The target is a DUF2147 domain-containing protein from Campylobacter. Its binding site spans several strands, the neighbouring loops and part of a helix, mixing hydrophobic side chains with polar and charged ones.

Target sequence: MRNLLLCFIVSFTYANISGYYILEKDENNKQAVVEILEYNHKYYAYALGYSDKSFHKSENKNQIFMWGLEKVDEYNFDKGKILNIKNNKIYDIAAKEEGNSLKIKIKIKVLFGPTLKWYKILDEEFKKYNFIKPDRKLILENIKKDFNE

The starting binder has 66 residues and three helices: SESPSDEELADRLRRRRMASMSPEQRAAFMALMRRFREEGGDGDDDDEDLAASLRTSAAILALLMS

Backbone model:
Amino acid sequence: MRNLLLCFIVSFTYANISGYYILEKDENNKQAVVEILEYNHKYYAYALGYSDKSFHKSENKNQIFMWGLEKVDEYNFDKGKILNIKNNKIYDIAAKEEGNSLKIKIKIKVLFGPTLKWYKILDEEFKKYNFIKPDRKLILENIKKDFNE
Amino acid sequence: SESPSDEELADRLRRRRMASMSPEQRAAFMALMRRFREEGGDGDDDDEDLAASLRTSAAILALLMS
């Protein structure tokens, strides 16, 4: 029992949704690359650049645009928020981990909402993008300032 | 009273984002948003339009922070 539980806990924690993701193509045929971080048992995301490596990322000024997502069971997450800067609106979200993808459901008042699909990038593939990684400490400081964490 | 309105939070985040930009970055951002407004859909009420808008929103953030 204990060894089995520890094995599940280690696997569960190790395989959490933290990491790097490539998004689906946008309206300009570009795919953002984002990082999901865990802080105080919640998940936050900021953008790094584009998947086509045409763009080198900034010096630690990346703004969080997805925040507050909480794990509710092995594959499911809830209570998150996502910012759409095109219309300056914040939406409630839930998410489900399916294989190497994260399906993010935008909660609207009706039964159904749109879904985003973020595809997890393995660390070896991420290294090929040559992004300048932001200072993790500064990202965490921004999380604390912006979301009362 | 339970939460500051999402509108208030979004406005605060927008002000922080704009304050972090150089004048050149701000001009580029405004030009980009004007271009998307001219090409974009009439609203954000279609589920697929919202999903596409959110994907573009993330890409604009990636561009702005370079």

All structures and changes in binding described here are computed, not measured. Each mutant is built on the best design so far and compared with it. Mutated residues belong to the binder, and the partners they contact belong to the target.

## Mutant 1

Arg17→Phe changes a helix 1 residue that hydrogen-bonds to target Gln63 and rests against Ile85. Arg35→Gln, in helix 2, changes one with no steady contact. After these mutations, predicted affinity is lower.

Phe17 still touches Gln63, but its ring cannot supply the hydrogen bond, and the Ile85 contact disappears. These losses probably explain the decline. The starting design stays.

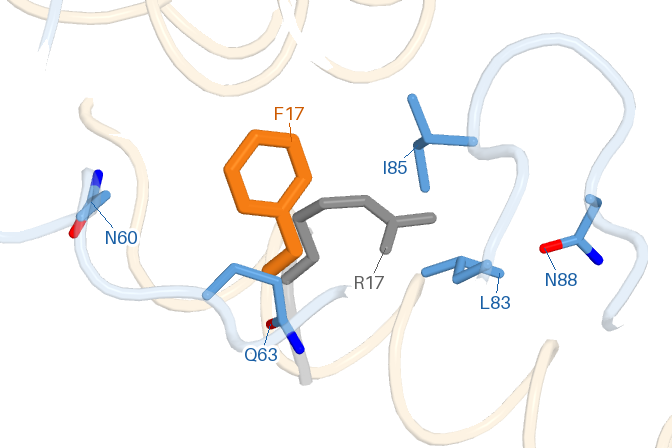
Arg17→Phe near target Gln63 and Ile85, with the old side chain gray, the new one orange and target residues blue. The close-ups each come from a single predicted structure, whose polar contacts are dashed; the text goes by what most predictions agree on, which may be fewer bonds.

## Mutant 2

Arg55→Ile replaces a helix 3 residue salt-bridged to target Glu24, and Ser66→Gln lengthens the terminal residue beside Phe55. With this pair, predicted binding holds.

Ile55 loses the salt bridge but still touches Glu24 and Asp26, while Gln66 hydrogen-bonds to the Leu48 backbone. Gains may offset losses, and neither mutation is kept.

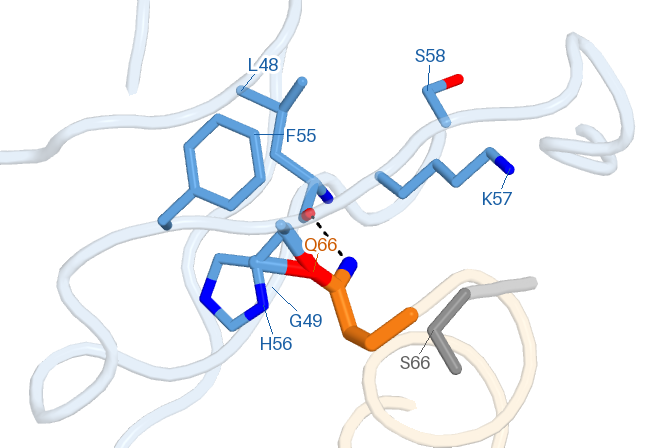
Ser66→Gln with target Leu48, Phe55 and His56.

## Mutant 3

Ala10→Met enlarges a helix 1 residue against target Asn88 and Ile90, while Ile60→Leu reshapes a helix 3 contact with Ile85. Relative to the best design so far, this is a poorer predicted binder.

Met10 additionally reaches Leu83 and Lys89, and Leu60 retains Ile85. However, binder Leu9, Asp11 and Arg17 each lose a contact, suggesting that the extra bulk unsettles helix 1. Both mutations are dropped.

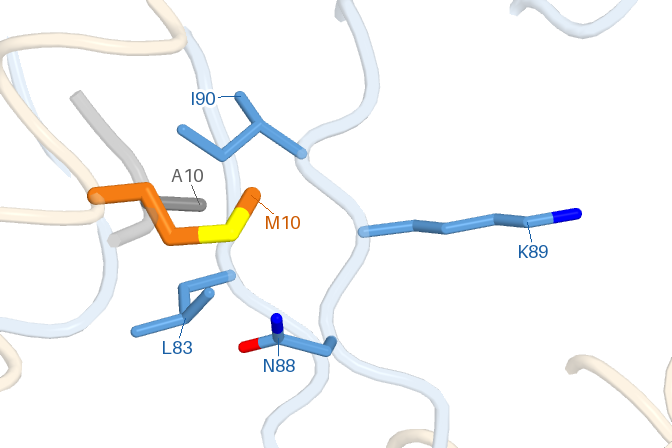
Ala10→Met with target Leu83, Asn88, Lys89 and Ile90.

## Mutant 4

Leu50→Phe alters helix 3 where it meets target Tyr91 and Pro114. Met65→Tyr and Ser66→Asn alter its end, where methionine touches Lys61 and Asn62, and serine touches Phe55. Afterwards, computed affinity is lower.

The binder shifts: Phe50 lies against Lys86 and Asn87, Tyr65 meets Phe55, and Asn66 only grazes it. The rings may fit the original arrangement poorly. Nothing is carried forward.

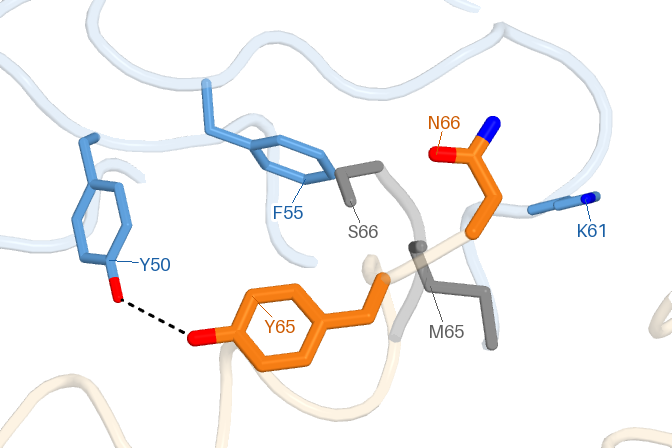
Met65→Tyr and Ser66→Asn near target Tyr50, Phe55 and Lys61, with the old binder overlaid on the new pose.

## Mutant 5

Phe36→Leu changes a helix 2 contact with target Asn28. In helix 3, Ala51→Arg replaces a residue just reaching Pro114, Thr115 and Leu116, and Met65→Asn replaces one against Lys61 and Asn62. Modelled binding improves, making this the best design so far.

Arg51 lies against Pro114 and hydrogen-bonds to the Thr115 backbone, Asn65 bonds to the Ala47 backbone, and Leu36 only brushes Lys86. The new bonds plausibly secure both ends of helix 3, though no mutation can be credited alone.

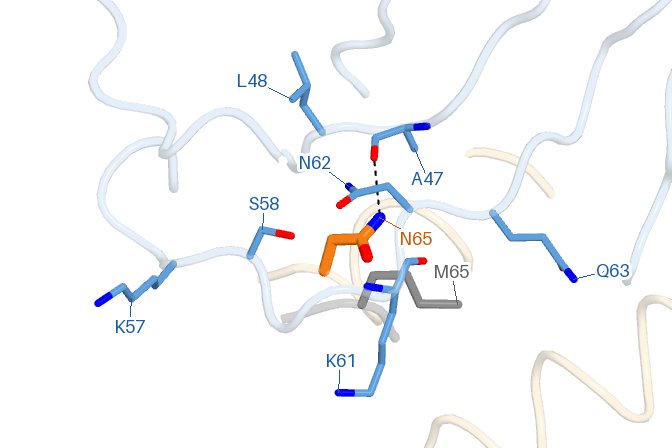
Met65→Asn with target Ala47, Lys61 and Asn62.

## Mutant 6

In helix 3, Thr56→Gln changes a contact with target Lys86, and Asn65→Ile removes the amide bonded to Ala47. The pair yields an equivalent predicted binder.

Gln56 hydrogen-bonds to Lys86, while Ile65 nestles among Leu48, His56, Lys61 and Asn62. These contacts may compensate for the missing backbone bond. Neither mutation is retained.

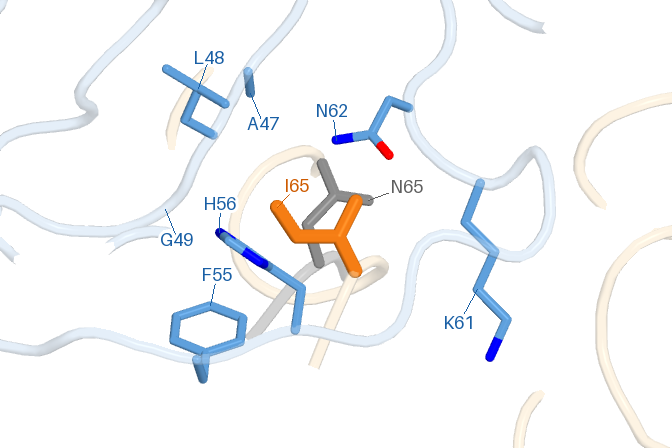
Asn65→Ile with target Ala47, Leu48, His56 and Asn62.

## Mutant 7

Ser20→Gln, in helix 1, and Ser66→Gln extend residues that graze target Lys61 and His56, respectively. Ala59→Val enlarges a helix 3 residue whose backbone bonds to Tyr50. After these mutations, expected affinity is about the same.

Val59 exchanges that bond for contact with Asp26, Lys30 and Ala32, perhaps an even trade. Gln66 meets Phe55, and Gln20 remains peripheral. None is kept.

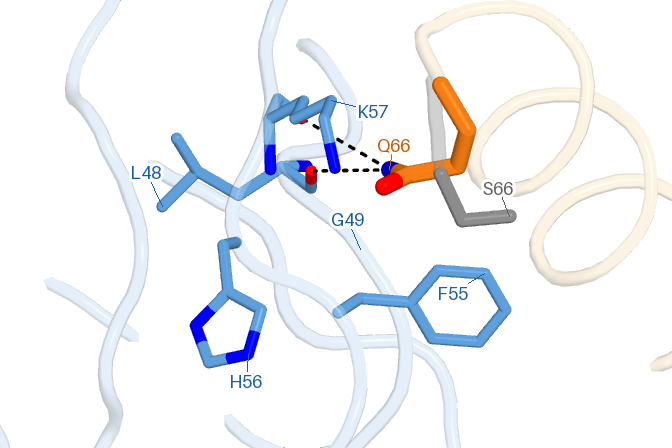
Ser66→Gln with target Phe55 and His56.

## Mutant 8

Asp6→Asn neutralizes a helix 1 residue that pairs with target Lys81, touches Ile90 and sits near Asp92. Ser20→Gln and Ser66→Gln again replace the lightly engaged serines. Predicted binding holds.

Asn6 keeps Ile90, and losing attraction to Lys81 may be balanced by losing repulsion from Asp92. Gln20 bonds to the Asn60 backbone and Gln66 touches Tyr50 and Phe55, without evident benefit. The set is not adopted.

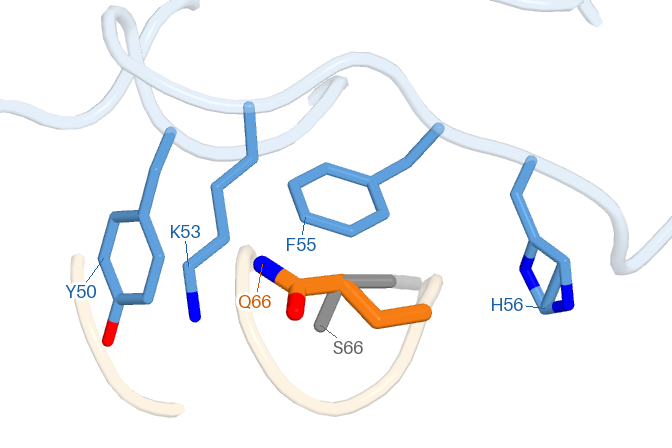
Ser66→Gln with target Tyr50, Phe55 and His56.

## Mutant 9

Phe29→Trp enlarges a helix 2 contact with target Ile85. In helix 3, Leu54→Phe replaces a residue against Asn84, Ile106 and Leu116, and Ser57→Val removes a hydroxyl bonded to the Ile85 backbone. Together they make a poorer modelled binder.

Phe54 touches more residues, but Trp29 hardly reaches Ile85 and Val57 cannot form the side-chain bond. Crowding or the lost bond may outweigh the added contact. All are discarded.

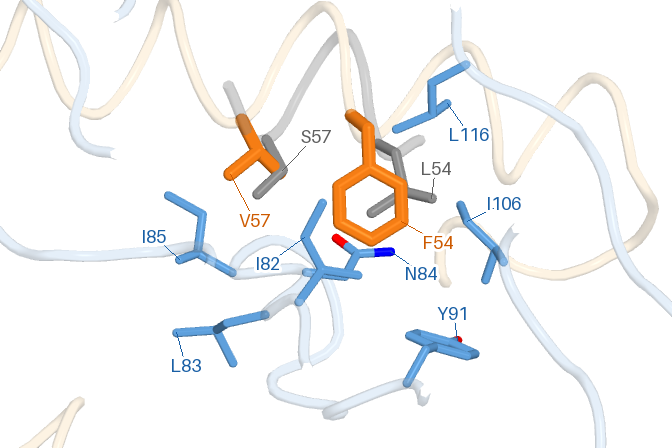
Leu54→Phe and Ser57→Val with target Asn84, Ile85, Ile106 and Leu116.

## Mutant 10

Asp47→Met changes the beginning of helix 3, against target Gly113 and Pro114, and Ser66→Thr changes a faint contact with His56. Afterwards, predicted affinity is essentially unchanged.

Met47 keeps the same partners, suggesting that this contact needs no charge, and Thr66 meets Gly49. Neither is kept.

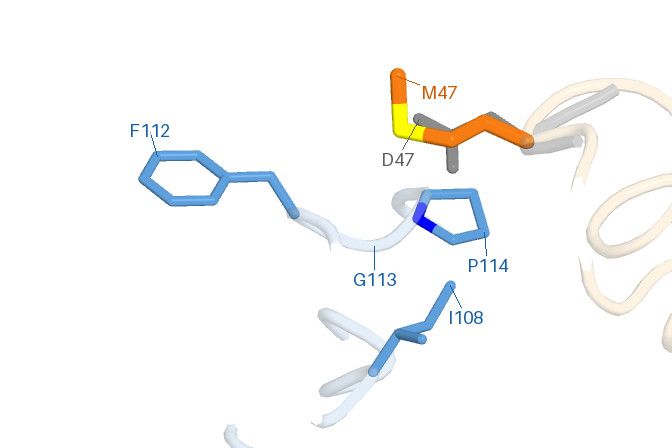
Asp47→Met with target Gly113 and Pro114.

## Mutant 11

Gln25→Arg replaces a helix 2 residue hydrogen-bonded to target Lys61, and Asp47→Pro replaces the aspartate against Gly113 and Pro114. Computed binding improves, and both enter the best design so far.

Arg25 only skims Asn60, Pro47 retains Pro114, and binder Asp44 gains packing against Tyr91. These contacts hardly explain the gain. Proline restricts the backbone and may steady the start of helix 3, but its effect is not isolated.

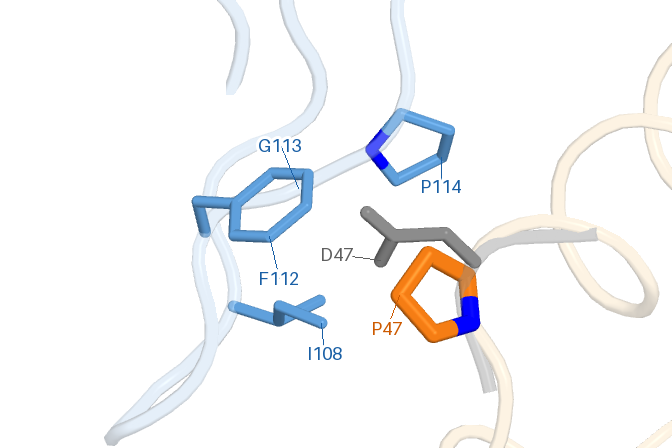
Asp47→Pro with target Phe112, Gly113 and Pro114.

## Mutant 12

Arg17→Thr shortens the residue spanning target Gln63 and Ile85, and Leu63→Ala trims a helix 3 contact with Tyr50. Compared with the best design so far, the mutant is predicted to bind more poorly.

Thr17 still hydrogen-bonds to Gln63 but misses Ile85, while Ala63 still touches Tyr50. Arginine's reach may therefore matter beyond its bond, although the smaller Ala63 could also contribute. Both are dropped.

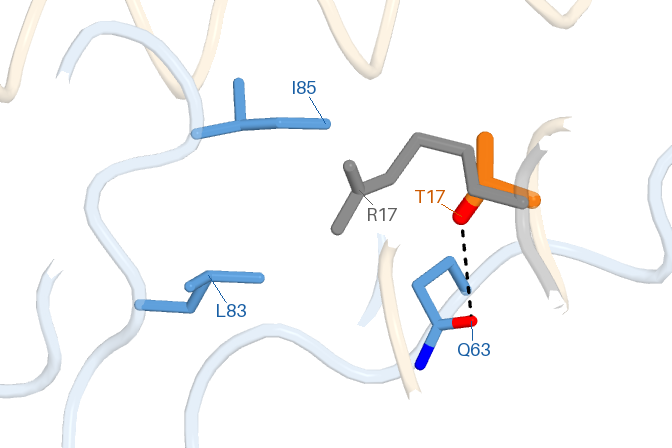
Arg17→Thr with target Gln63, Leu83 and Ile85.

## Mutant 13

Glu2→Gln changes a loop residue without a steady partner, and Ser66→Gln changes one now resting on target His56. After both, modelled affinity is about the same.

Gln2 and Gln66 hydrogen-bond to the Ile90 and Tyr50 backbones, respectively. Bonds from mobile chain ends may only repay the cost of ordering them. Neither mutation is retained.

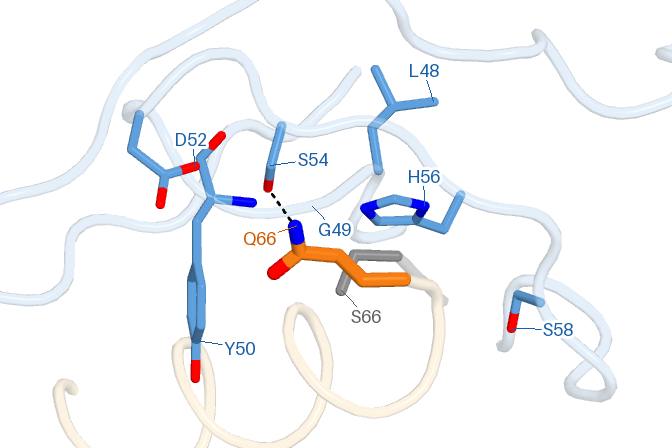
Ser66→Gln with target Gly49, Tyr50 and His56.

## Mutant 14

Glu2→Gln and Ser66→Gln recur with Asp6→Asn, which removes the charge near target Lys81 and Asp92. Predicted binding holds.

Asn6 keeps Ile90, Gln2 brushes Asn148, and Gln66 touches Tyr50 and His56. Neither terminal hydrogen bond reappears, consistent with loosely held ends. The design stays unchanged.

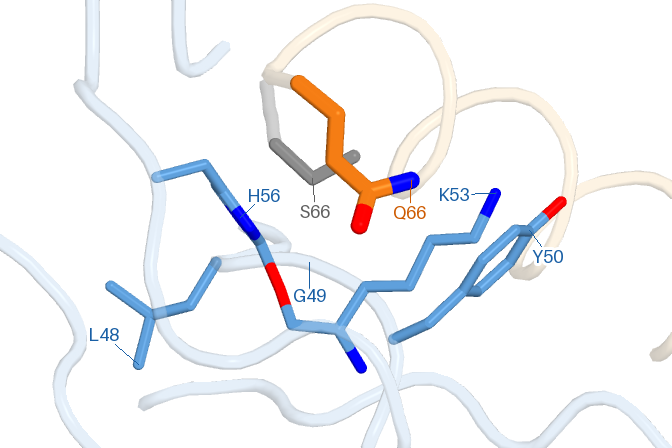
Ser66→Gln with target Tyr50 and His56.

## Mutant 15

Leu9→Arg replaces a helix 1 residue against target Trp67, Ile90 and Phe147. Arg17→Val replaces the partner of Gln63 and Ile85, and Ala58→Glu changes a helix 3 residue lightly touching Leu23, Ala32, Ala47 and Phe65. The result is a far poorer predicted binder.

No reliable bound arrangement emerges, so new contacts cannot be assigned. Placing charges in two hydrophobic patches is a likely cause, since charged groups resist leaving water. All are discarded.

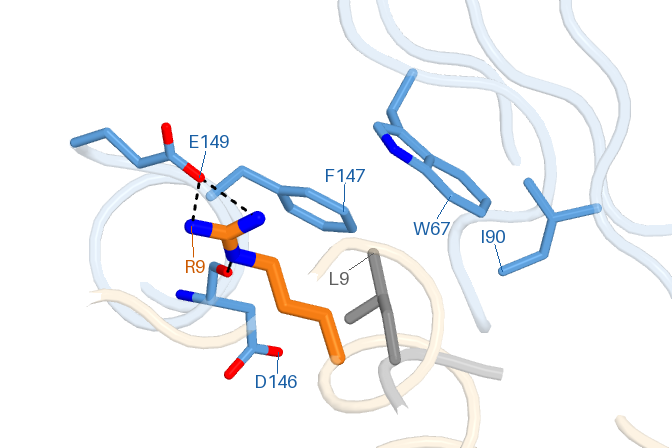
Leu9→Arg with target Trp67, Ile90 and Phe147.

## Mutant 16

Arg17→Tyr, Ser53→Tyr in helix 3, and Asn65→Met replace residues hydrogen-bonded to target Gln63, Asn84 and the Ala47 backbone, respectively. After these mutations, computed affinity is much lower.

Tyr17 and Met65 lean on Gln63, and Tyr53 on Lys86, but all three bonds vanish. Bulkier packing apparently substitutes poorly for these polar contacts taken together. None is kept.

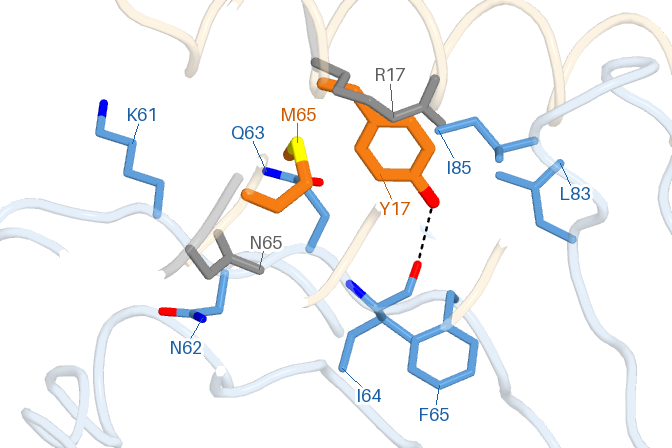
Asn65→Met and Arg17→Tyr with target Asn62, Gln63 and Ile85.

## Mutant 17

Glu2→Gln changes the unengaged loop residue, Ser20→Gln changes a slight contact with target Asn60, and Ser53→Ala removes the hydroxyl bonded to Asn84. Binding is expected to hold.

Gln2 bonds to the Ile90 backbone, while Gln20 and Ala53 make only glancing contact. The serine's bond seems dispensable, although new hydrogen bonds from binder Gly41, Asp42 and Asp44 may compensate. The set is not adopted.

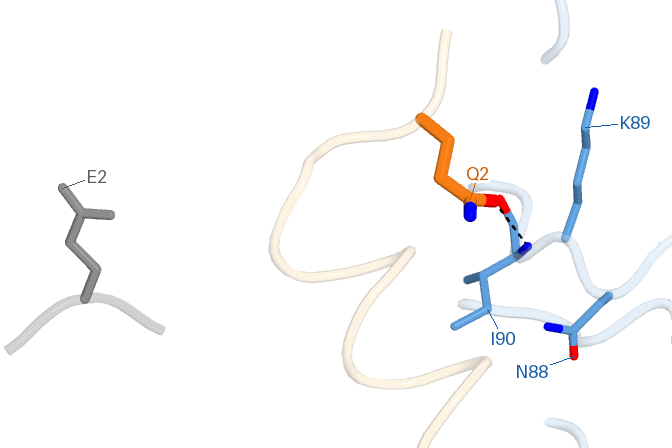
Glu2→Gln near target Asn88, Lys89 and Ile90, with the old binder overlaid on the new pose.

## Mutant 18

Ala59→Val alters the residue whose backbone bonds to target Tyr50, and Ser66→Gln alters the contact with His56. Relative to the best design so far, this is an equivalent predicted binder.

Val59 touches Asp26, Lys30 and Tyr50, and Gln66 meets Phe55. Packing may again balance the lost bond, and neither mutation is kept.

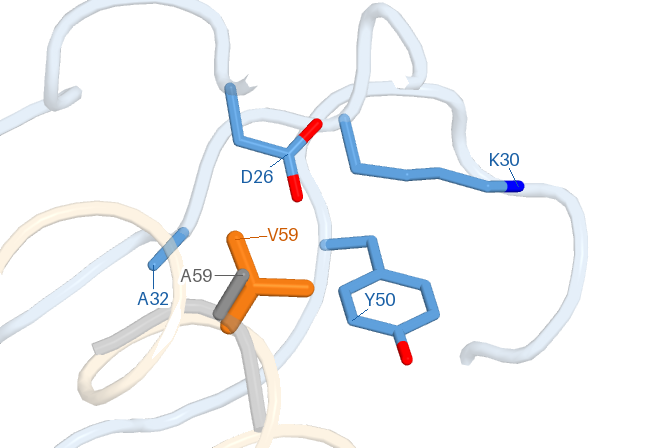
Ala59→Val with target Asp26, Lys30, Ala32 and Tyr50.

## What the predictions favor

The best design overall combines mutants 5 and 11, carrying Gln25→Arg, Phe36→Leu, Asp47→Pro, Ala51→Arg and Met65→Asn. It has a confidently modelled interface and is predicted to bind better than the starting design.

Final sequence: SESPSDEELADRLRRRRMASMSPERRAAFMALMRRLREEGGDGDDDPEDLRASLRTSAAILALLNS

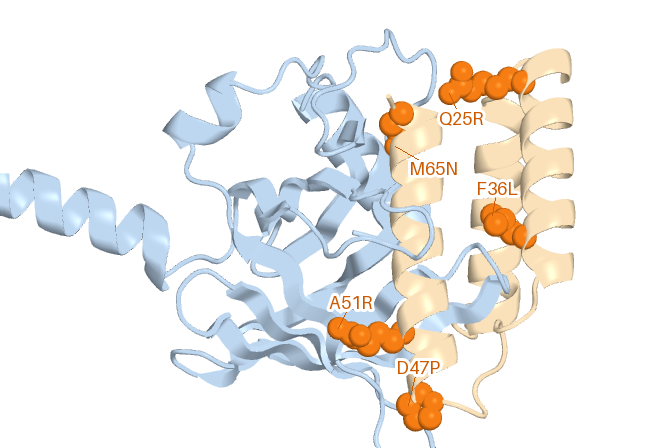
The final complex, with the target pale blue, the binder pale orange and side chains that differ from the start as orange spheres.

The predictions favor an interface carried by binder helices 1 and 3, with aliphatic side chains on the target's hydrophobic patches. Binder Leu9 and Leu13 cover Trp67, Leu54 meets Ile106 and Leu116, and Leu61 meets Phe65 and Ile85. Small residues appear preferable at binder positions 10, 57 and 58, with Ser57 also bonding to the target backbone.

Around this core, the predictions favor well-placed polar groups. Binder Arg17 reaches both Gln63 and Ile85, and every mutant replacing it fares worse, though always alongside other mutations. Binder Arg51 and Asn65, which bond to the target backbone, and Pro47 at the helix start belong to the favored combinations.

The changes to avoid, on these predictions, are charges at binder positions 9 and 58, aromatic bulk at 50 and 54, and removing several hydrogen bonds at once. Extra contacts from positions 2, 20 and 66 bring no clear predicted gain.